# Changing a nanobody against a DUF2528 family protein

The target is a DUF2528 family protein from Gammaproteobacteria, possibly a single domain of it.

Target sequence: MEIITEQDAFFLVALSASEESSLIELRWEFEKWDHNSIEVTTIIESLIKDGTILLSEREGESFNDYSVNDSLAIAVTWSKSESWNTILFLTEAGDQRWKSEDWGITTMRAKHLMFSNKGSVTHVQ

Starting nanobody, numbered sequentially along the chain: QVQLVESGGGLVQAGGSLRLSCAASGSISSLGGAGWYRQAPGKQRELVAAIGFRGRIPYADSVKGRFTLSRDNAKNTVYLQMNSLKPEDTAVYYCNVRYSGGYWGQGTQVTVSS

In silico complex, binder last:
Amino acid sequence: MEIITEQDAFFLVALSASEESSLIELRWEFEKWDHNSIEVTTIIESLIKDGTILLSEREGESFNDYSVNDSLAIAVTWSKSESWNTILFLTEAGDQRWKSEDWGITTMRAKHLMFSNKGSVTHVQ
Amino acid sequence: QVQLVESGGGLVQAGGSLRLSCAASGSISSLGGAGWYRQAPGKQRELVAAIGFRGRIPYADSVKGRFTLSRDNAKNTVYLQMNSLKPEDTAVYYCNVRYSGGYWGQGTQVTVSS
């Protein structure tokens, strides 16, 4: 299992938010990588506190966006989450950051993280 | 259990258009996230366009302005309208659906001749 860095983890959380991933999908994303040396919870909290991401609750086809404080409280559960309804999303500032900011990794590294192991799904048929 | 039916691929000349469809059925009440990825021989599978759970639609830079993703929740179907096709768009296109699991289609070949 490939070892990832702190910068890789920042990118992976932002990527998950850009895809509007559920918390269970975020957990699955990090299960693909060796992140034992990384405090992923702290990275998620940093991205919430700096306004890059928030959490939202899906109710049917509608969404209830959580405040910064509620997002922080819920985010600590990410690593054991089974939720398909609690999702990460990019704020307006986060979307601009995603489009224009270097995450401290090369473009080649970002493509590797983004597309390696893509297709780790429950079933295809 | 969710089943995906992909359609709309084929052979087309450069500058032409195709419309891909992916219909989801089974234990699914609505699409959560859905979209299209493609894989050319010897390359990694890459995002083409996808709609997230909250409705954000990222496109690959190489397809912006040419491809349009749309979703029909009443039919649990996601569409990819591909216009101004180029030979570099040649690939197997895979539907991805996310609801209470992650599901992939079998893939449909798109071949763009010059």

Every structure and binding effect described here is predicted by computation, not measured.

## p.Tyr103Ser

This CDR3 change is expected to reduce affinity sharply. Tyr103 only grazes the target's His123, yet with serine the nanobody has no reliable placement. So faint a contact does not explain the loss; the ring may help support the nanobody's own loop.

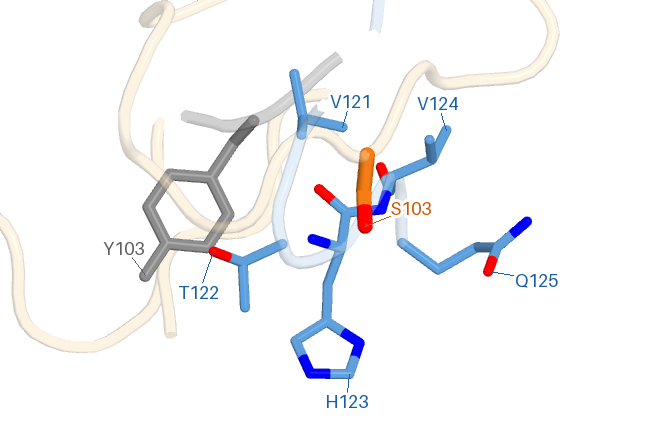
The p.Tyr103Ser change overlaid on the earlier pose near target His123 and Gln125, with the old side chain gray, the new one orange and target residues blue. Only one of the repeated predictions is pictured each time, with dashes for its possible hydrogen bonds; the description keeps to bonds found in a majority of the models.

## p.Arg98Tyr/p.Ser100Gly/p.Gly102Asp

With these CDR3 changes, the design ranks far lower. Arg98 originally hydrogen-bonds to the backbone of target Glu19 and Glu20 and forms a salt bridge with target Glu25. Ser100 and Gly102 merely brush the target's Trp84. No convincing pose remains. Losing the arginine is the obvious suspect, but this design cannot separate the changes.

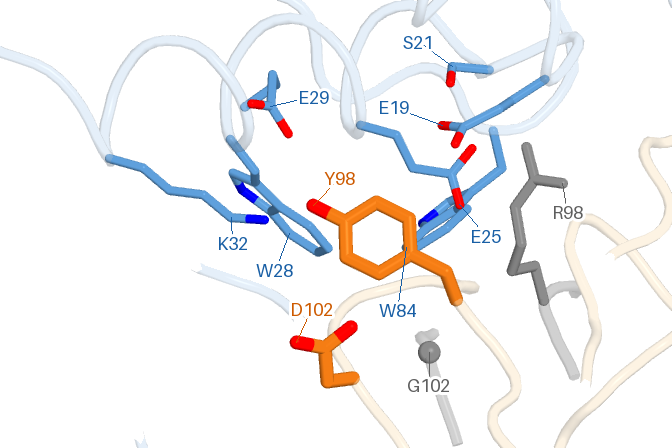
The p.Arg98Tyr and p.Gly102Asp changes near target Glu19, Glu25 and Trp84.

## p.Tyr99Ser

Predicted binding is weaker with serine at this CDR3 position. Tyr99 lies lightly against the target's Arg58 and Trp84, and its replacement leaves the binding mode uncertain. Those slim contacts offer little explanation, so the starting design stays without a clear lesson.

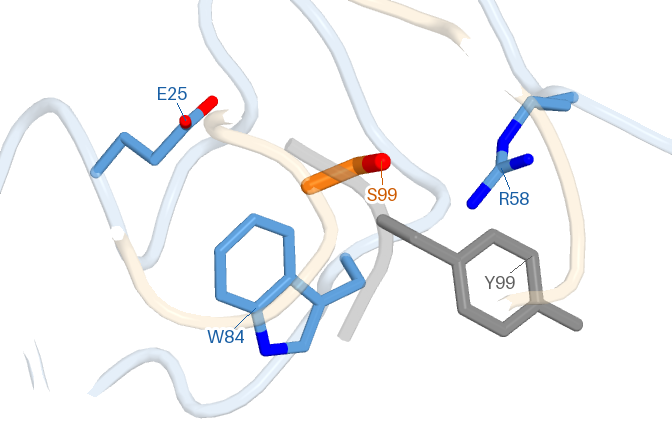
The p.Tyr99Ser change overlaid on the earlier pose, with target Glu25, Arg58 and Trp84.

## p.Arg98Tyr

On its own, this CDR3 change is expected to hurt badly. No dependable pose survives, so it is enough to cause a loss like that of the earlier combination. Arginine offers a positive charge to target Glu25 and several hydrogen-bond donors to the neighbouring target backbone. A neutral tyrosine probably cannot cover both roles.

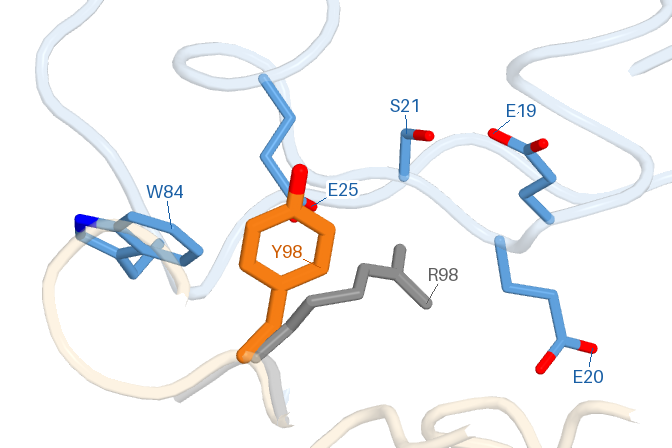
The p.Arg98Tyr change overlaid on the earlier pose, with target Glu19, Glu20 and Glu25.

## p.Gly102Tyr

Tyrosine at this CDR3 position is expected to enhance affinity. Gly102 hardly reaches the target's Trp84 and His123. Tyr102 rests against target Trp28 and forms a backbone-to-backbone hydrogen bond with His123. The ring seems to supply contact surface that glycine lacks, and this becomes the best design so far.

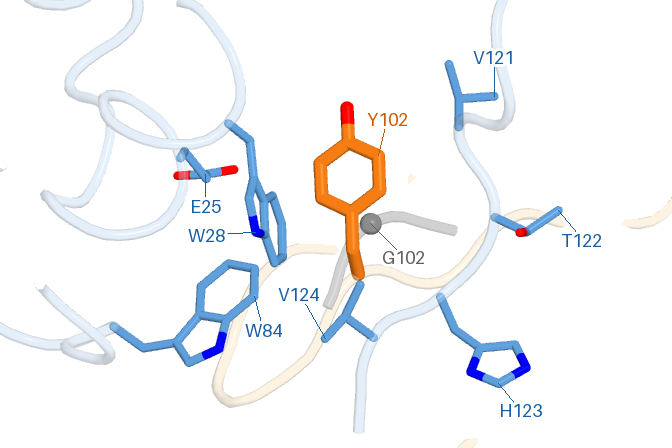
The p.Gly102Tyr change among target Trp28, Trp84 and His123.

## p.Gly33Tyr

The design ranks much lower with this CDR1 change. Gly33 has no lasting contact with the target, and with Tyr33 the complex cannot be placed reliably. No lost contact accounts for this, though a bulky ring may crowd the nanobody's neighbouring loops.

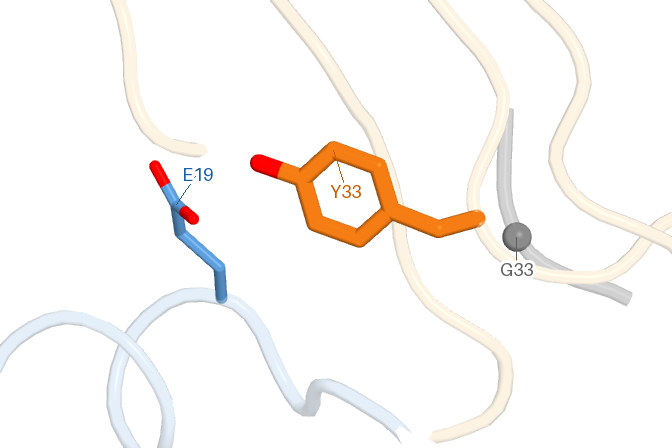
The p.Gly33Tyr change near target Glu19.

## p.Arg98His/p.Tyr99Gln/p.Tyr103His

Together these CDR3 changes are expected to reduce affinity greatly. In the best design so far, Arg98 holds the target's Glu19, Glu20 and Glu25, Tyr99 lies against target Arg58 with a backbone hydrogen bond, and Tyr103 touches target Gln125. The variant has no trustworthy pose. Short, mostly neutral histidine is probably a poor substitute for Arg98, though the other changes may contribute.

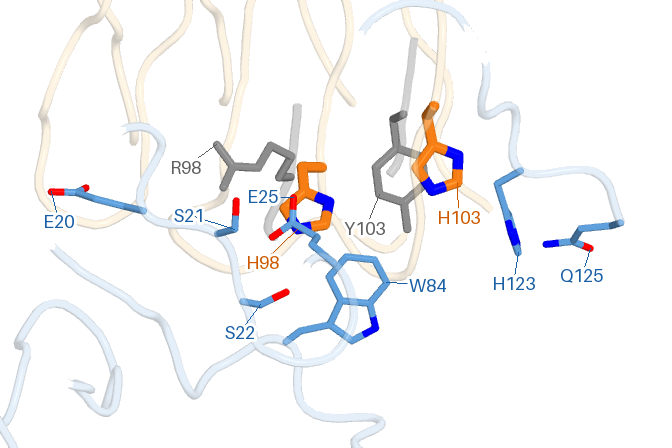
The p.Arg98His and p.Tyr103His changes near target Glu20, Glu25 and Gln125.

## p.Ser30Thr/p.Gly55Ser/p.Arg56Asn

Predicted binding is far weaker after these changes in CDR1 and CDR2. Ser30 only skims the target, while Gly55 hydrogen-bonds through its backbone to target Glu20. Arg56 bonds to the backbone of target Ser18 and pairs with target Asp95. The pose becomes uncertain. Asparagine lacks arginine's reach and charge, and serine may strain a turn suited to glycine, but neither is tested alone.

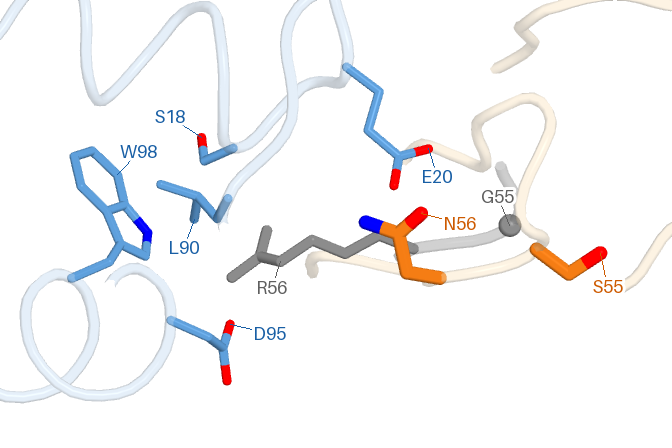
The p.Gly55Ser and p.Arg56Asn changes overlaid on the earlier pose, with target Ser18, Glu20 and Asp95.

## p.Phe53Thr/p.Tyr99His/p.Ser100Arg

This combination across CDR2 and CDR3 ranks higher and becomes the best design so far, keeping Tyr102.

Phe53 spreads over the target's Arg58, Phe63, Trp84 and Ile87. Thr53 gives up most of that surface but keeps Phe63 and the backbone bond to target Glu20. It also nestles against Glu20 and adds a hydrogen bond to its backbone, a role that suits a small side chain with a hydroxyl. His99 loses the tyrosine's hold on target Arg58, while Arg100 lies against Trp84, which serine hardly reached.

The nanobody also shifts: framework Tyr37 gains contact with target Phe115 as Glu46 loses it, and framework Lys64 approaches the like-charged target Lys99. With so much moving, no single change can take the credit.

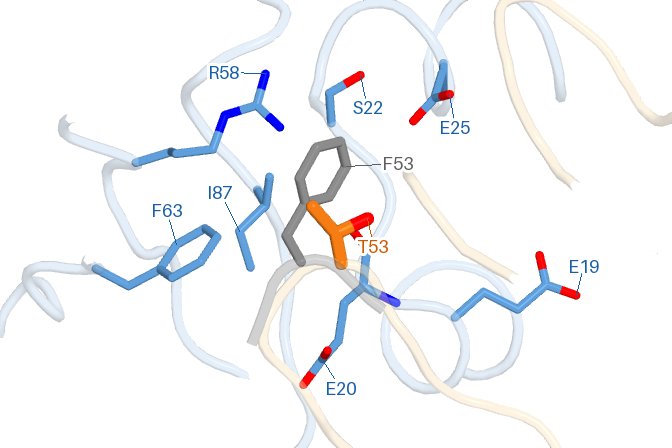
The p.Phe53Thr change among target Glu20, Arg58, Phe63 and Ile87.

## p.Tyr102Asp

Aspartate here is expected to hurt considerably. In the shifted pose, CDR3's Tyr102 hydrogen-bonds to target Glu19 and leans on target Lys118. With Asp102, no credible pose emerges. Although a lysine is nearby, the change removes the ring and may bring a negative charge too close to Glu19.

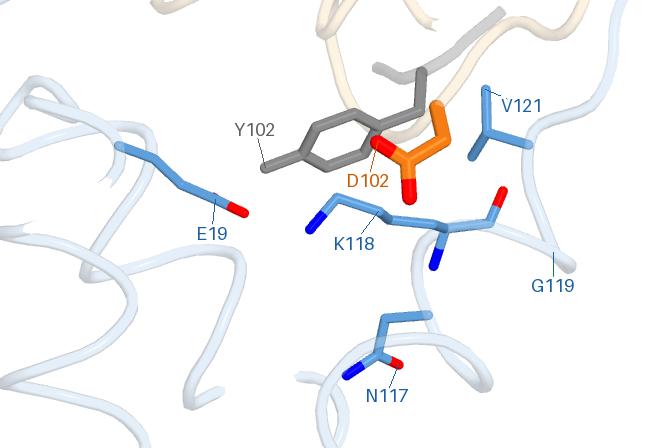
The p.Tyr102Asp change overlaid on the earlier pose, with target Glu19 and Lys118.

## p.Tyr102His

Predicted binding is stronger with histidine at the same position, and His102 is carried forward. It keeps the contact with target Lys118 but loses the hydrogen bond to target Glu19. The nanobody's Tyr37 gains contact with Lys118, while its Arg98 loses a salt bridge with Glu19. This mixed exchange does not fully explain the gain; perhaps a smaller ring lets the framework settle closer.

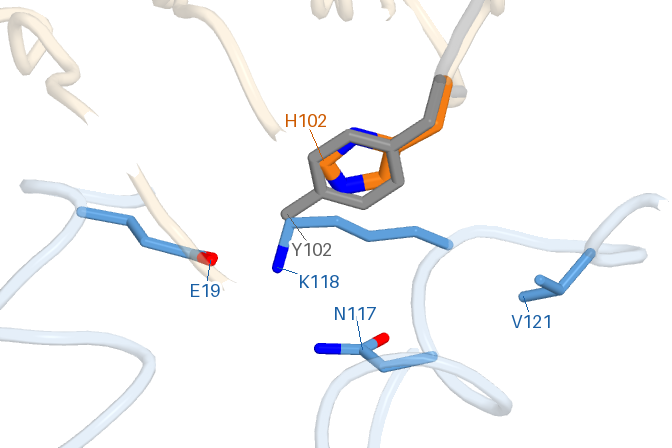
The p.Tyr102His change beside target Glu19 and Lys118.

## p.Ser30Tyr

This CDR1 change ranks far below the best design so far. Ser30 makes no steady contact with the target, and tyrosine leaves the placement unresolved. The contacts give no reason, but a position that touches nothing is evidently not always free to change.

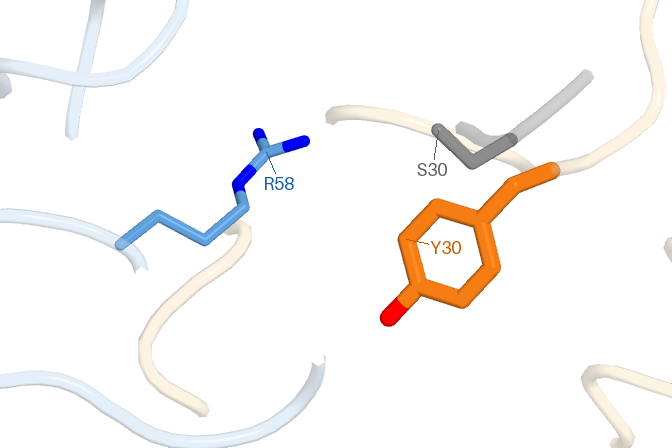
The p.Ser30Tyr change overlaid on the earlier pose, near target Arg58.

## p.Gly52Arg

Arginine at this CDR2 position is expected to reduce affinity steeply. Gly52 just touches the target's Glu19 and Glu20, so a positive charge looks attractive, yet no reliable pose results. There may be no room for a long side chain where CDR2 wraps around Glu20.

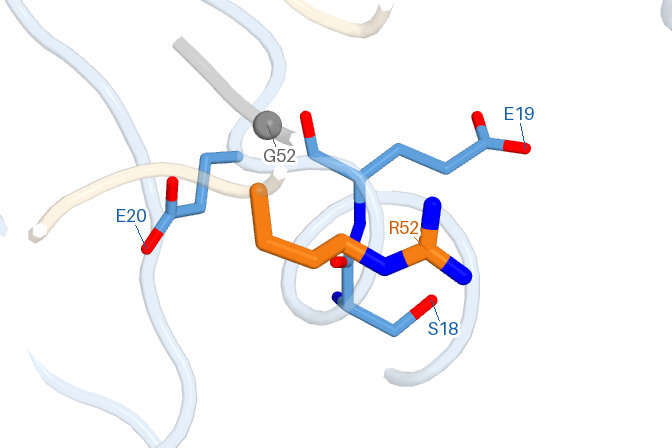
The p.Gly52Arg change overlaid on the earlier pose, with target Ser18, Glu19 and Glu20.

## p.Arg54Ala

Shortening this CDR2 residue makes predicted binding much weaker. Arg54 bonds through its backbone to target Glu20, runs along the target's Phe63, Ile87 and Phe89, and ends in a salt bridge with target Asp65. Alanine leaves no convincing pose. The site appears to need both parts of arginine: a long stem for the hydrophobic strand surface and a charged tip for the acid.

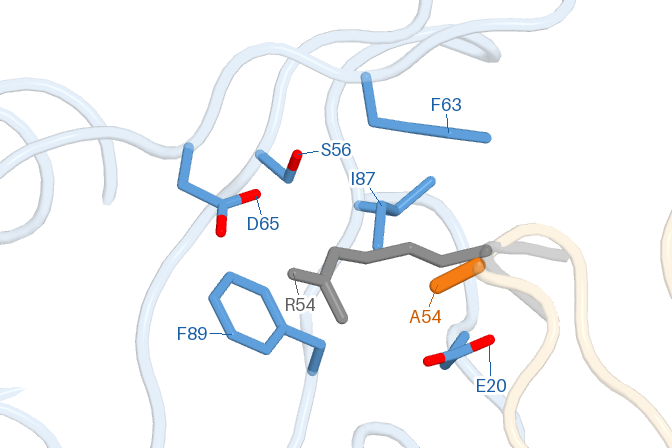
The p.Arg54Ala change overlaid on the earlier pose, with target Phe63, Asp65, Ile87 and Phe89.

## p.Arg100Ile

The design ranks far lower with isoleucine at this CDR3 position. Arg100 rests on the target's Trp84, whereas Ile100 scarcely reaches it. The pose shifts, and although Arg98 gains a hydrogen bond to target Ser21, Tyr37 and His102 both leave target Lys118. Arginine's length and flat cationic tip may suit the tryptophan better than a short, branched hydrophobic group.

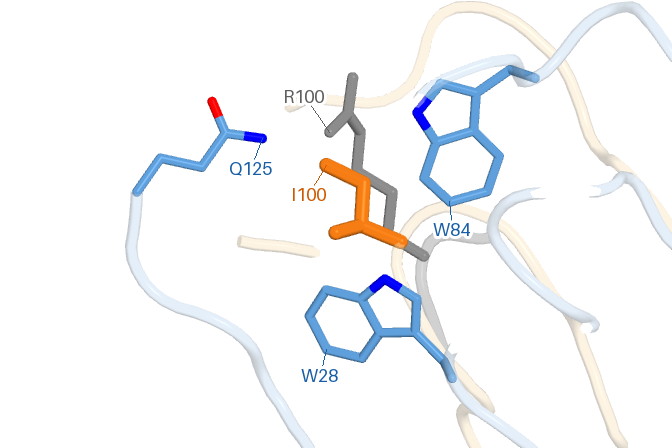
The p.Arg100Ile change near target Trp28, Trp84 and Gln125.

## p.Thr53Leu

This CDR2 change is expected to hurt substantially. Leu53 retains contact with target Phe63 and its own backbone bond to target Glu20, but loses threonine's close fit against Glu20 and the bond to that residue's backbone. The nanobody's Arg56 also stops resting on Glu20. A new contact between framework Trp104 and target Val121 apparently cannot compensate.

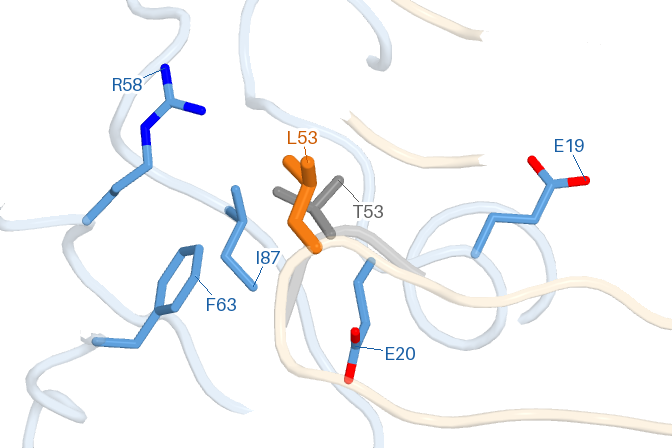
The p.Thr53Leu change among target Glu20, Phe63 and Ile87.

## p.Thr53Phe

Restoring the original CDR2 residue is expected to reduce affinity markedly. Threonine's grip on target Glu20 and Phe63 gives way to an uncertain pose. Phenylalanine is accommodated in the starting design, so the preference seems to depend on context, with the altered CDR3 and shifted pose favoring threonine.

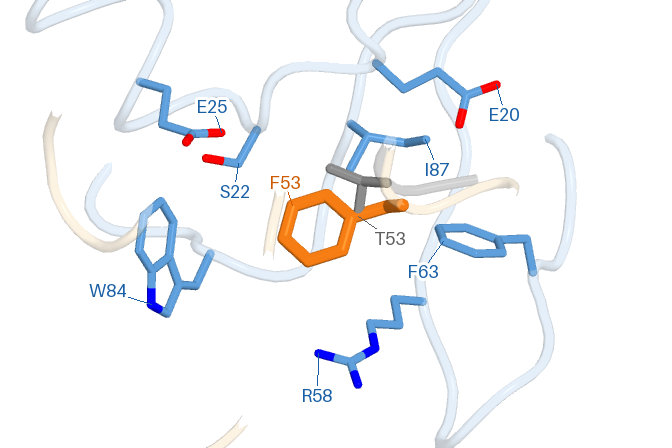
The p.Thr53Phe change near target Glu20, Arg58, Phe63 and Trp84.

## p.Asn96Asp

Predicted binding is far weaker with this change at the base of CDR3. Asn96 lightly touches the target's Lys118, but Asp96 forms no salt bridge with it, or any steady contact. The pose moves, Tyr37 loses Lys118, and Trp104 loses its hydrogen bond to that lysine's backbone. An unpaired charge may be costly in this sheltered spot.

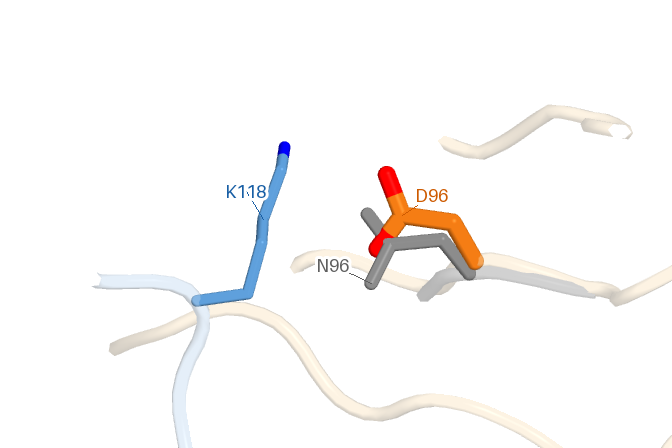
The p.Asn96Asp change near target Lys118.

## p.Ser30Tyr/p.Gly33Tyr/p.Thr53Ser

These CDR1 and CDR2 changes together rank much lower. Tyr30 and Tyr33 replace residues without steady contacts and reach target Trp84 and Glu19, respectively. Ser53 keeps the bond to the backbone of target Glu20 but loses threonine's other contacts, including target Phe63.

In the shifted pose, Arg98 gains a salt bridge with target Glu19 and Arg100 meets target Trp28. However, Tyr37 leaves target Lys118, and Arg56 no longer rests on target Ser18 and Leu90. The new contacts seem to come at the expense of established ones, though the blame cannot be assigned to one change.

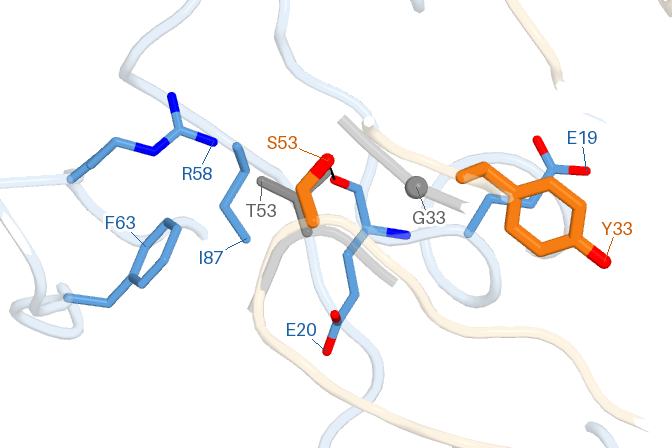
The p.Gly33Tyr and p.Thr53Ser changes near target Glu19, Glu20 and Phe63.

## The resulting design

The best design overall carries p.Phe53Thr/p.Tyr99His/p.Ser100Arg/p.Gly102His. It ranks far higher than the start, and its predicted interface is moderately confident.

Final sequence: QVQLVESGGGLVQAGGSLRLSCAASGSISSLGGAGWYRQAPGKQRELVAAIGTRGRIPYADSVKGRFTLSRDNAKNTVYLQMNSLKPEDTAVYYCNVRHRGHYWGQGTQVTVSS

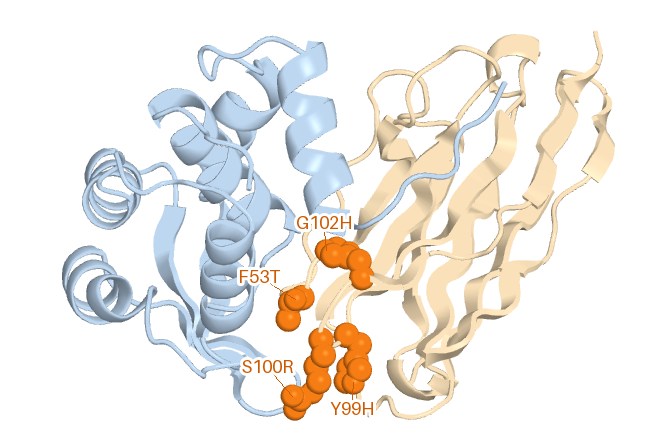
The whole final complex, with the target pale blue, the nanobody pale orange and side chains that differ from the start as orange spheres.

## What this target wants from a binder

The predictions favor a binder that surrounds the target's Ser18–Glu20 stretch with hydrogen bonds, largely through the backbone of CDR2 residues 53–56, and meets nearby acids with arginines. Binder Arg54 pairs with target Asp65 while covering Phe63, Ile87 and Phe89, Arg56 pairs with target Asp95, and Arg98 pairs with target Glu25. Single changes support Arg54 and Arg98; Arg56 is tested only in combination.

In the final setting, binder position 53 favors threonine, small and able to bond to target Glu20 while touching Phe63. Position 100 favors arginine over isoleucine against target Trp84. Position 102 favors a ring, preferably histidine, beside target Lys118. The nanobody's framework Tyr37 and Trp104 also cover the target's Phe115 and Lys118, and several lower-ranking designs loosen the hold on that lysine.

The predictions argue against tyrosine at binder positions 30 and 33, arginine at 52, large hydrophobic replacements for Thr53, aspartate at 96 or 102, and trimming Tyr103 to serine. A nearby opposite charge or an added contact is no guarantee of stronger predicted binding if the existing fit is disturbed.